Student: A tryptophan lies on a strand at this site on homogentisate 1,2-dioxygenase from Sphingomonadaceae, among loops rich in glycine, alanine and proline.

The target is: MVTGRGIGVLSGGWALAALLASGAAGAQEMANVVPDPIACPSTPVALPPELSAWNSRTTLVAAGDAHGLTAARLEVGKAVDGGLRATPEVHFALRPEKPGGSVSFGGIFAFTITEPGKYRVALGSAAWIDVVKGGAAVSSIAHGHGPDCSGIRKMVDFTLEPGDYQLQISANPESRLPLLIARLP

The starting minibinder, 69 residues long, is: MVKEYENYILYEFMFKKDGKLYMLYIAKNKKTGKKEVQFASDNPKDYSYEYIEDETVEEIVERYKKKIE

Here is the predicted structure of the unmutated complex.
């Protein structure tokens, strides 16, 4: 029987086997929990021209009710880091189908459409959204996500007439949400 | 990704399959261990939500990975 500690320390024989057993358990746990990450470059990825504002975001705090909407106005073509509110603080004009659980965030924003056309709501999470006019939801016409590594996790498209709208956000897992409303060509 | 808040830990996972992006959010209560699980995609109609007491975070992730395979 080889005294493995002398040789094992330099070559790591029995100590490496014990460490490998511990490392194997840890490696199995990591493999079972962490999905394969998307490897992303440090520079921003290319975006279609209509989404070019996505990475130039300013902070905008969502309203919790209709009284706050004058301070929570999105501008088409300008991206924000949306500041959301705890779900119990939000009083939606139209109750969302997916309001979120006890650890969720939401809010409302106002926006105005001046040109009829197709519009895209881009967001940084899987939050539930409703585009609302006159207390009624507008049906979406398409959906998707942005380019890999863009941070655009969901995009929902709408045909919109000129007028005043609300963007309702619900069921967001965090108190911040990148948002952009863009006109499509 | 893992973010810690005062009362819960948020686990965020992303999966891509056949050009579709899925997002799994697990909010684990730090005192009780109960989890609120949100699973959604880039399709606005895809949304599920469940309360889980008996699965670990690891077990939940594996269940949803198998769901999309």
């Amino acid at each position: 029987m080889v005294t493995g500690r002398g040789i094992g320390v330099l070559s790591g024989g029995w100590a490496l086997a014990a460490l490998l057993a511990s490392g194997a358990a840890g490696a199995q746990e990591m493999a079972n929990v962490v999905p394969d990450p998307i490897a992303c470059p440090s520079t921003p990825v290319a975006l279609p021209p209509e989404l070019s504002a996505w990475n130039s975001r300013t902070t905008l705090v969502a309203a919790g009710d209709a009284h706050g909407l004058t301070a929570a106005r999105l501008e088409v073509g300008k991206a924000v880091d949306g500041g959301l509110r705890a779900t119990p603080e939000v009083h939606f004009a139209l109750r969302p189908e997916k309001p979120g659980g006890s650890v969720s965030f939401g809010g409302i924003f106002a926006f105005t459409i001046t040109e009829p056309g197709k519009y895209r709501v881009a967001l940084g999470s899987a939050a539930w959204i409703d585009v609302v006019k006159g207390g009624a939801a507008v049906s979406s016409i398409a959906h998707g996500h942005g380019p890999d590594c863009s941070g655009i996790r969901k995009m929902v498209d709408f045909t919109l007439e000129p007028g005043d709208y609300q963007l309702q956000i619900s069921a967001n897992p965090e108190s911040r949400l990148p948002l952009l409303i863009a006109r499509l060509p | 990704m893992v973010k810690e808040y005062e009362n819960y830990i948020l686990y965020e996972f992303m999966f891509k399959k056949d050009g579709k992006l899925y997002m799994l959010y697990i909010a684990k209560n730090k005192k009780t261990g109960k989890k609120e699980v949100q699973f959604a995609s880039d399709n606005p109609k895809d949304y599920s939500y469940e309360y889980i007491e008996d699965e670990t975070v690891e077990e939940i992730v594996e269940r949803y990975k198998k769901k999309i395979e």

Tutor: That tryptophan is the target's W128. The structures and outcomes here come from prediction, and real binding may differ. Each variant is compared with the parent, the best design so far, and only improvements are carried forward.

Student: Should L10W/D42E be avoided?

Tutor: Yes, predicted binding drops sharply. In the parent, strand residue L10 rests against target P173 and E174, while loop residue D42 hydrogen-bonds to target H145. Both replacements are larger and may not fit, but the variant has no reliable placement to inspect.

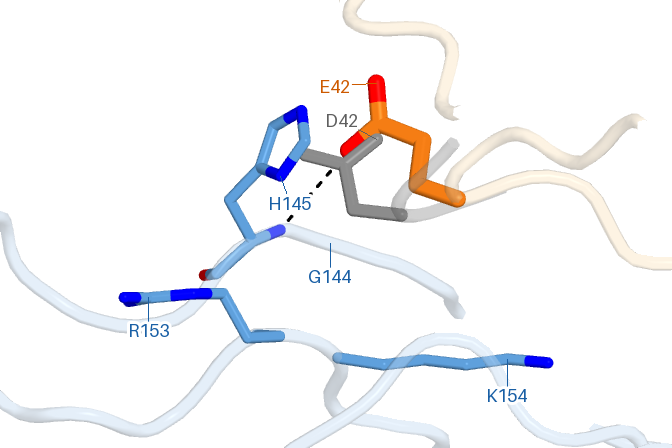
D42E near target G144 and H145, with the old side chain gray, the new one orange and the target blue. In every panel, a dashed line is a polar contact in that particular model; only those that persist from model to model count as bonds in the text.

Student: If F13M/E36H were the only difference from the parent, would binding stay the same?

Tutor: No, it is predicted to decrease. Binder E36, on the fourth strand, hydrogen-bonds to the side chain and backbone of target S102. Histidine merely touches target V103, and binder position 13 moves from target V33 to M30 as the pose shifts. The lost hydrogen bonds are a plausible cause.

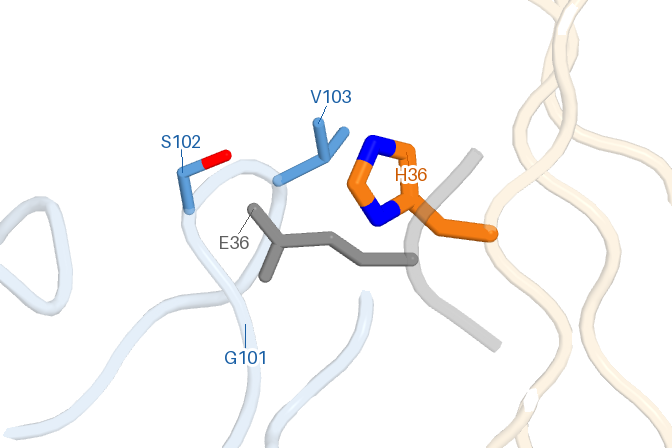
E36H beside target G101, S102 and V103.

Student: What's the verdict on Y5N/Y47Q?

Tutor: Unfavorable: much weaker predicted binding. Both sit in binder loops. Y5 hydrogen-bonds to target E174, which the shorter asparagine no longer holds. Y47 lies against target K98, W128 and A171. Glutamine hydrogen-bonds to K98 and the A126 backbone but leaves W128, so polar contacts may be poor compensation for an aromatic ring.

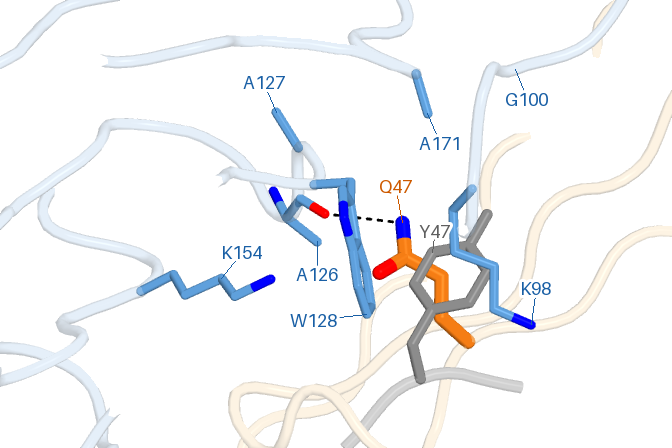
Y47Q among target K98, A126, W128 and A171.

Student: A colleague thinks L10N/A27T binds more poorly than the parent. Is that true?

Tutor: No, predicted binding is comparable, so the parent stays. N10 replaces leucine's packing with hydrogen bonds to target E174 and the P173 backbone, and T27, like alanine, touches target V103. Binder K3 loses its salt bridge to E174, so gains and losses may cancel.

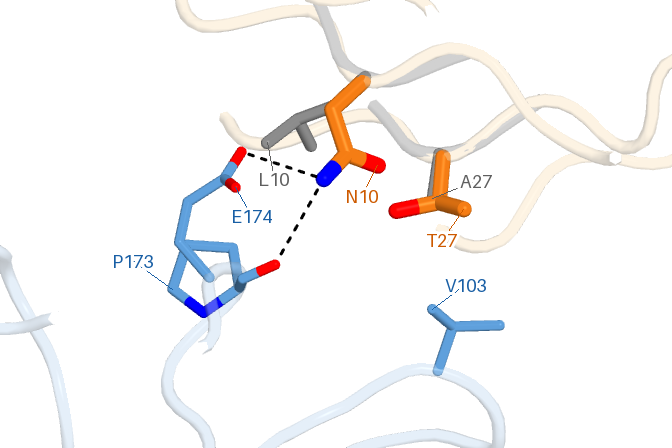
L10N/A27T with target V103, P173 and E174.

Student: What happens to binding with L10M/E36Q?

Tutor: It is predicted to deteriorate, and the binder settles in a different pose. M10 leaves target P173 and E174 and only grazes A46 and L47. Q36 abandons the target's S102 loop for P49. Glutamine has glutamate's shape without its charge, which may matter, though either swap could cause the move.

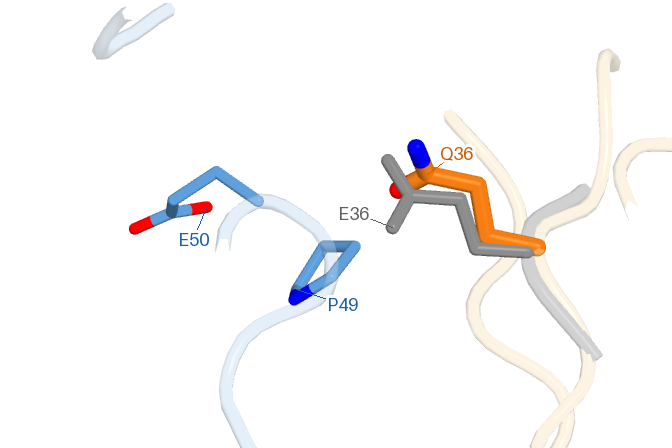
E36Q near target P49 and E50, with the old binder laid onto the new pose.

Student: Would Y25K/N43D hurt the binder's grip?

Tutor: Yes, it is expected to weaken greatly, with no dependable pose. Binder Y25, on the third strand, covers target A126 and P173 and hydrogen-bonds to the A126 backbone, while loop residue N43 touches target H143. A charged lysine probably suits that small nonpolar patch poorly, but N43D may contribute.

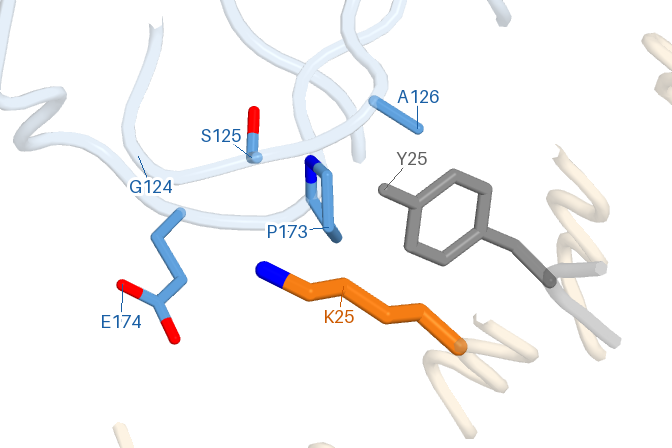
Y25K near target A126 and P173.

Student: Should I avoid K3L/E36K?

Tutor: Yes, modelled binding falls steeply, and no clear placement emerges. Leucine cannot form binder K3's salt bridge with target E174. Lysine at 36 cannot accept hydrogen bonds from the target's S102 loop as glutamate can. Either loss might be responsible.

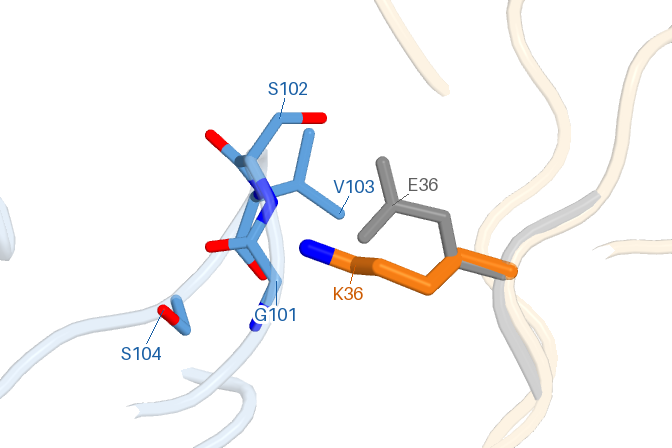
E36K by target G101, S102 and V103, with the variant laid onto the parent's pose.

Student: With only L21R/A40G changed, would binding hold?

Tutor: No, a large decrease is predicted, and the pose is uncertain. Binder L21 sits against target H145 and R153, so arginine would bring like charges together. Binder A40 only brushes target A126, but glycine could loosen its strand.

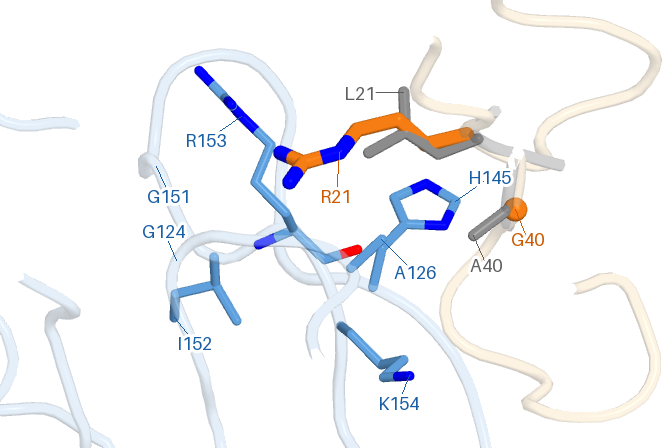
L21R/A40G near target A126, H145 and R153, with the variant laid onto the parent's pose.

Student: And the verdict on F13Y/A40V?

Tutor: Unfavorable: predicted binding is far weaker. Binder F13, on the second strand, contacts target V33, and tyrosine adds a hydroxyl there. Valine adds branching at binder position 40, beside target A126. Crowding is possible, but without a trustworthy pose the contacts cannot settle it.

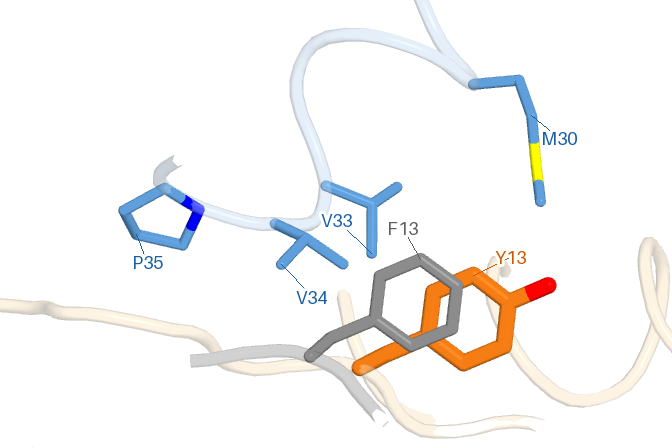
F13Y near target M30, V33 and P35.

Student: My colleague expects F13W/L21E to bind more poorly than the parent. Do you agree?

Tutor: Yes, the prediction is much poorer, with no settled pose. Tryptophan enlarges the ring beside target V33. Glutamate might seem a partner for target R153, yet it removes leucine's nonpolar contact there. With both charges unsuccessful at binder position 21, I suspect packing matters, although neither was tried alone.

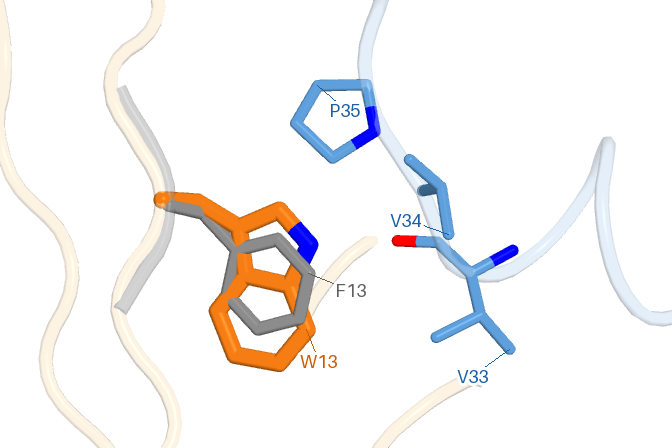
F13W by target V33 and P35, with the variant laid onto the parent's pose.

Student: What does E36T/N43Q do to binding?

Tutor: It probably deteriorates a lot, as the prediction finds no convincing pose. Threonine may be too short to reach target S102 as E36 does, and glutamine lengthens the binder side chain next to target H143.

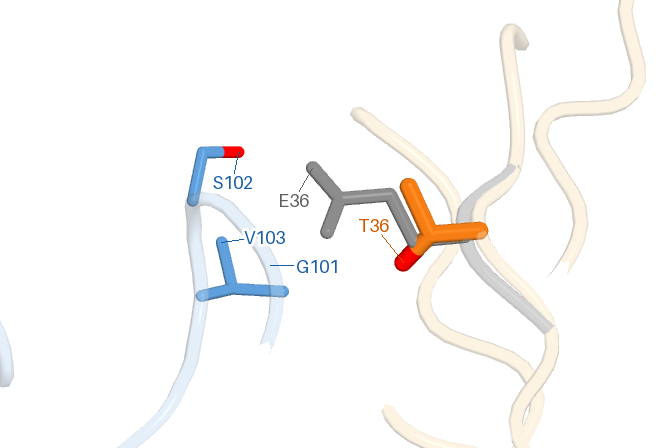
E36T by target G101, S102 and V103, with the variant laid onto the parent's pose.

Student: Would D42N/P44A weaken the grip?

Tutor: Yes, according to the prediction. N42 lies against target H143 and G144 but lacks aspartate's hydrogen bond to H145. Binder position 44 moves from target H143 to W128 as the pose shifts. Losing both the charge and proline's rigidity may unsettle this binder loop.

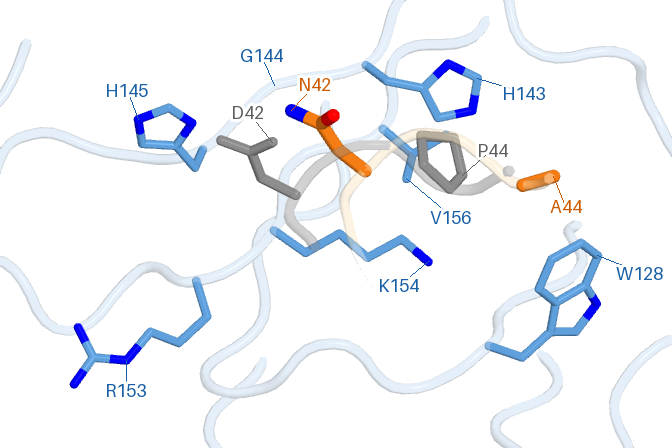
D42N/P44A among target W128, H143, G144 and H145.

Student: Should F13Y/V61L be avoided?

Tutor: No, it boosts predicted binding and becomes the parent. F13 touched target V33 and helix residue V61 grazed it, yet neither replacement holds a steady target contact. The pose shifts and binder Y8 gains target F105, so the benefit may be indirect. This also casts suspicion on A40V in the earlier F13Y variant.

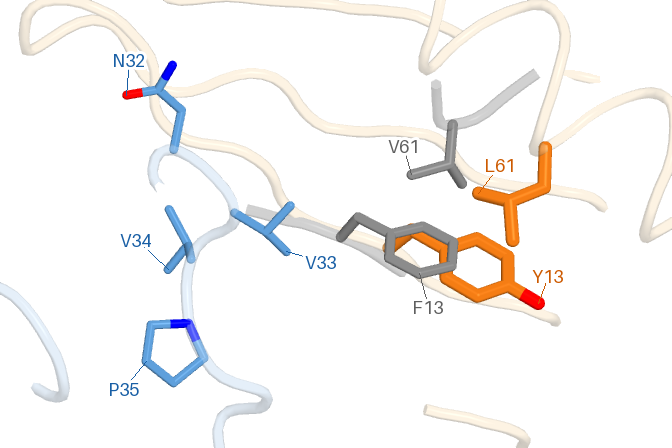
F13Y/V61L near target N32, V33 and P35.

Student: If F15Y/K16H were the only difference from this parent, would binding be unchanged?

Tutor: No, it is expected to increase, so these second-strand swaps are kept too. F15 hardly reached target N32, whereas Y15 rests on P35. H16 gives up lysine's salt bridge with target D148 and meets I38. As the pose shifts, binder N29 reaches target V103, Y51 reaches G100, and E36 hydrogen-bonds to the G101 backbone. The broader packing may outweigh the lost salt bridge.

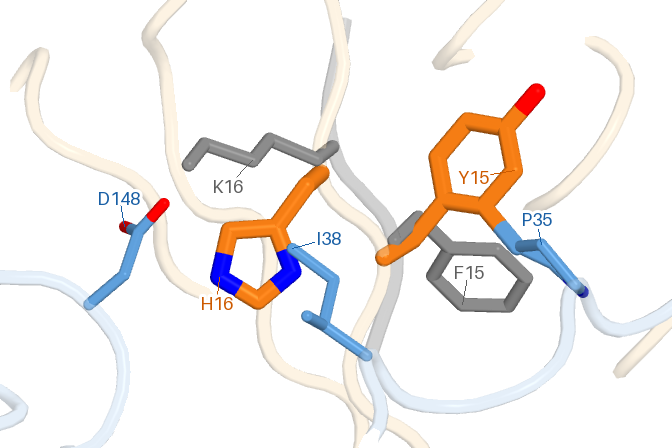
F15Y/K16H with target P35, I38 and D148, with the old binder laid onto the new pose.

Student: What's the verdict on K3R/E36Q?

Tutor: Unfavorable: far weaker predicted binding and no credible pose. Arginine keeps the positive charge that pairs with target E174. Glutamine removes the charge from E36, which in this parent hydrogen-bonds to the backbone of target G101, S102 and V103. That makes E36Q the likelier cause, though it is not isolated.

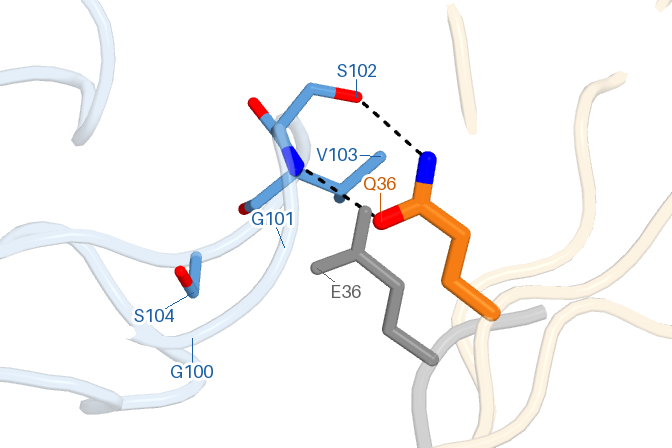
E36Q beside target G101, S102 and V103.

Student: Which design is best overall?

Tutor: The one carrying F13Y/F15Y/K16H/V61L, predicted to bind far better than the start, with a confidently modelled interface.

Its sequence is: MVKEYENYILYEYMYHKDGKLYMLYIAKNKKTGKKEVQFASDNPKDYSYEYIEDETVEEILERYKKKIE

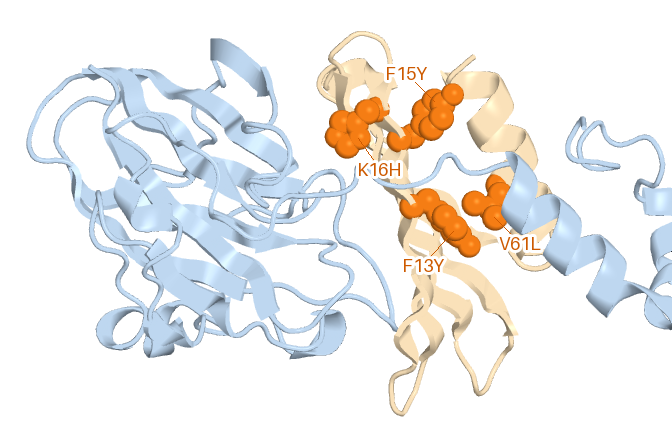
The final complex, target pale blue and binder pale orange, with side chains that differ from the start as orange spheres.

Student: So what does this target want from a binder?

Tutor: The predictions favor glutamate at binder position 36, accepting hydrogen bonds from the target's G101–V103 loop. Every variant replacing it fares worse. They also favor binder D42 at target H145, and K3 and Y5 at target E174.

Packing carries much of the rest. Binder L21, M14 and M23 lie against target R153, which also forms a salt bridge with binder E12. Binder tyrosines cover several patches: Y25 on target A126 and P173, Y47 on K98 and W128, and Y8 on V103 and F105. Binder Y15 and H16 extend the interface to target P35 and I38.

The predictions argue against charges at binder positions 21 and 25, removing the rings at 5 and 47, and altering position 40 or the 42–44 loop. Position 10 appears to tolerate asparagine, while variants with tryptophan or methionine there fare worse. Since all swaps come in pairs, each single-position preference remains an inference.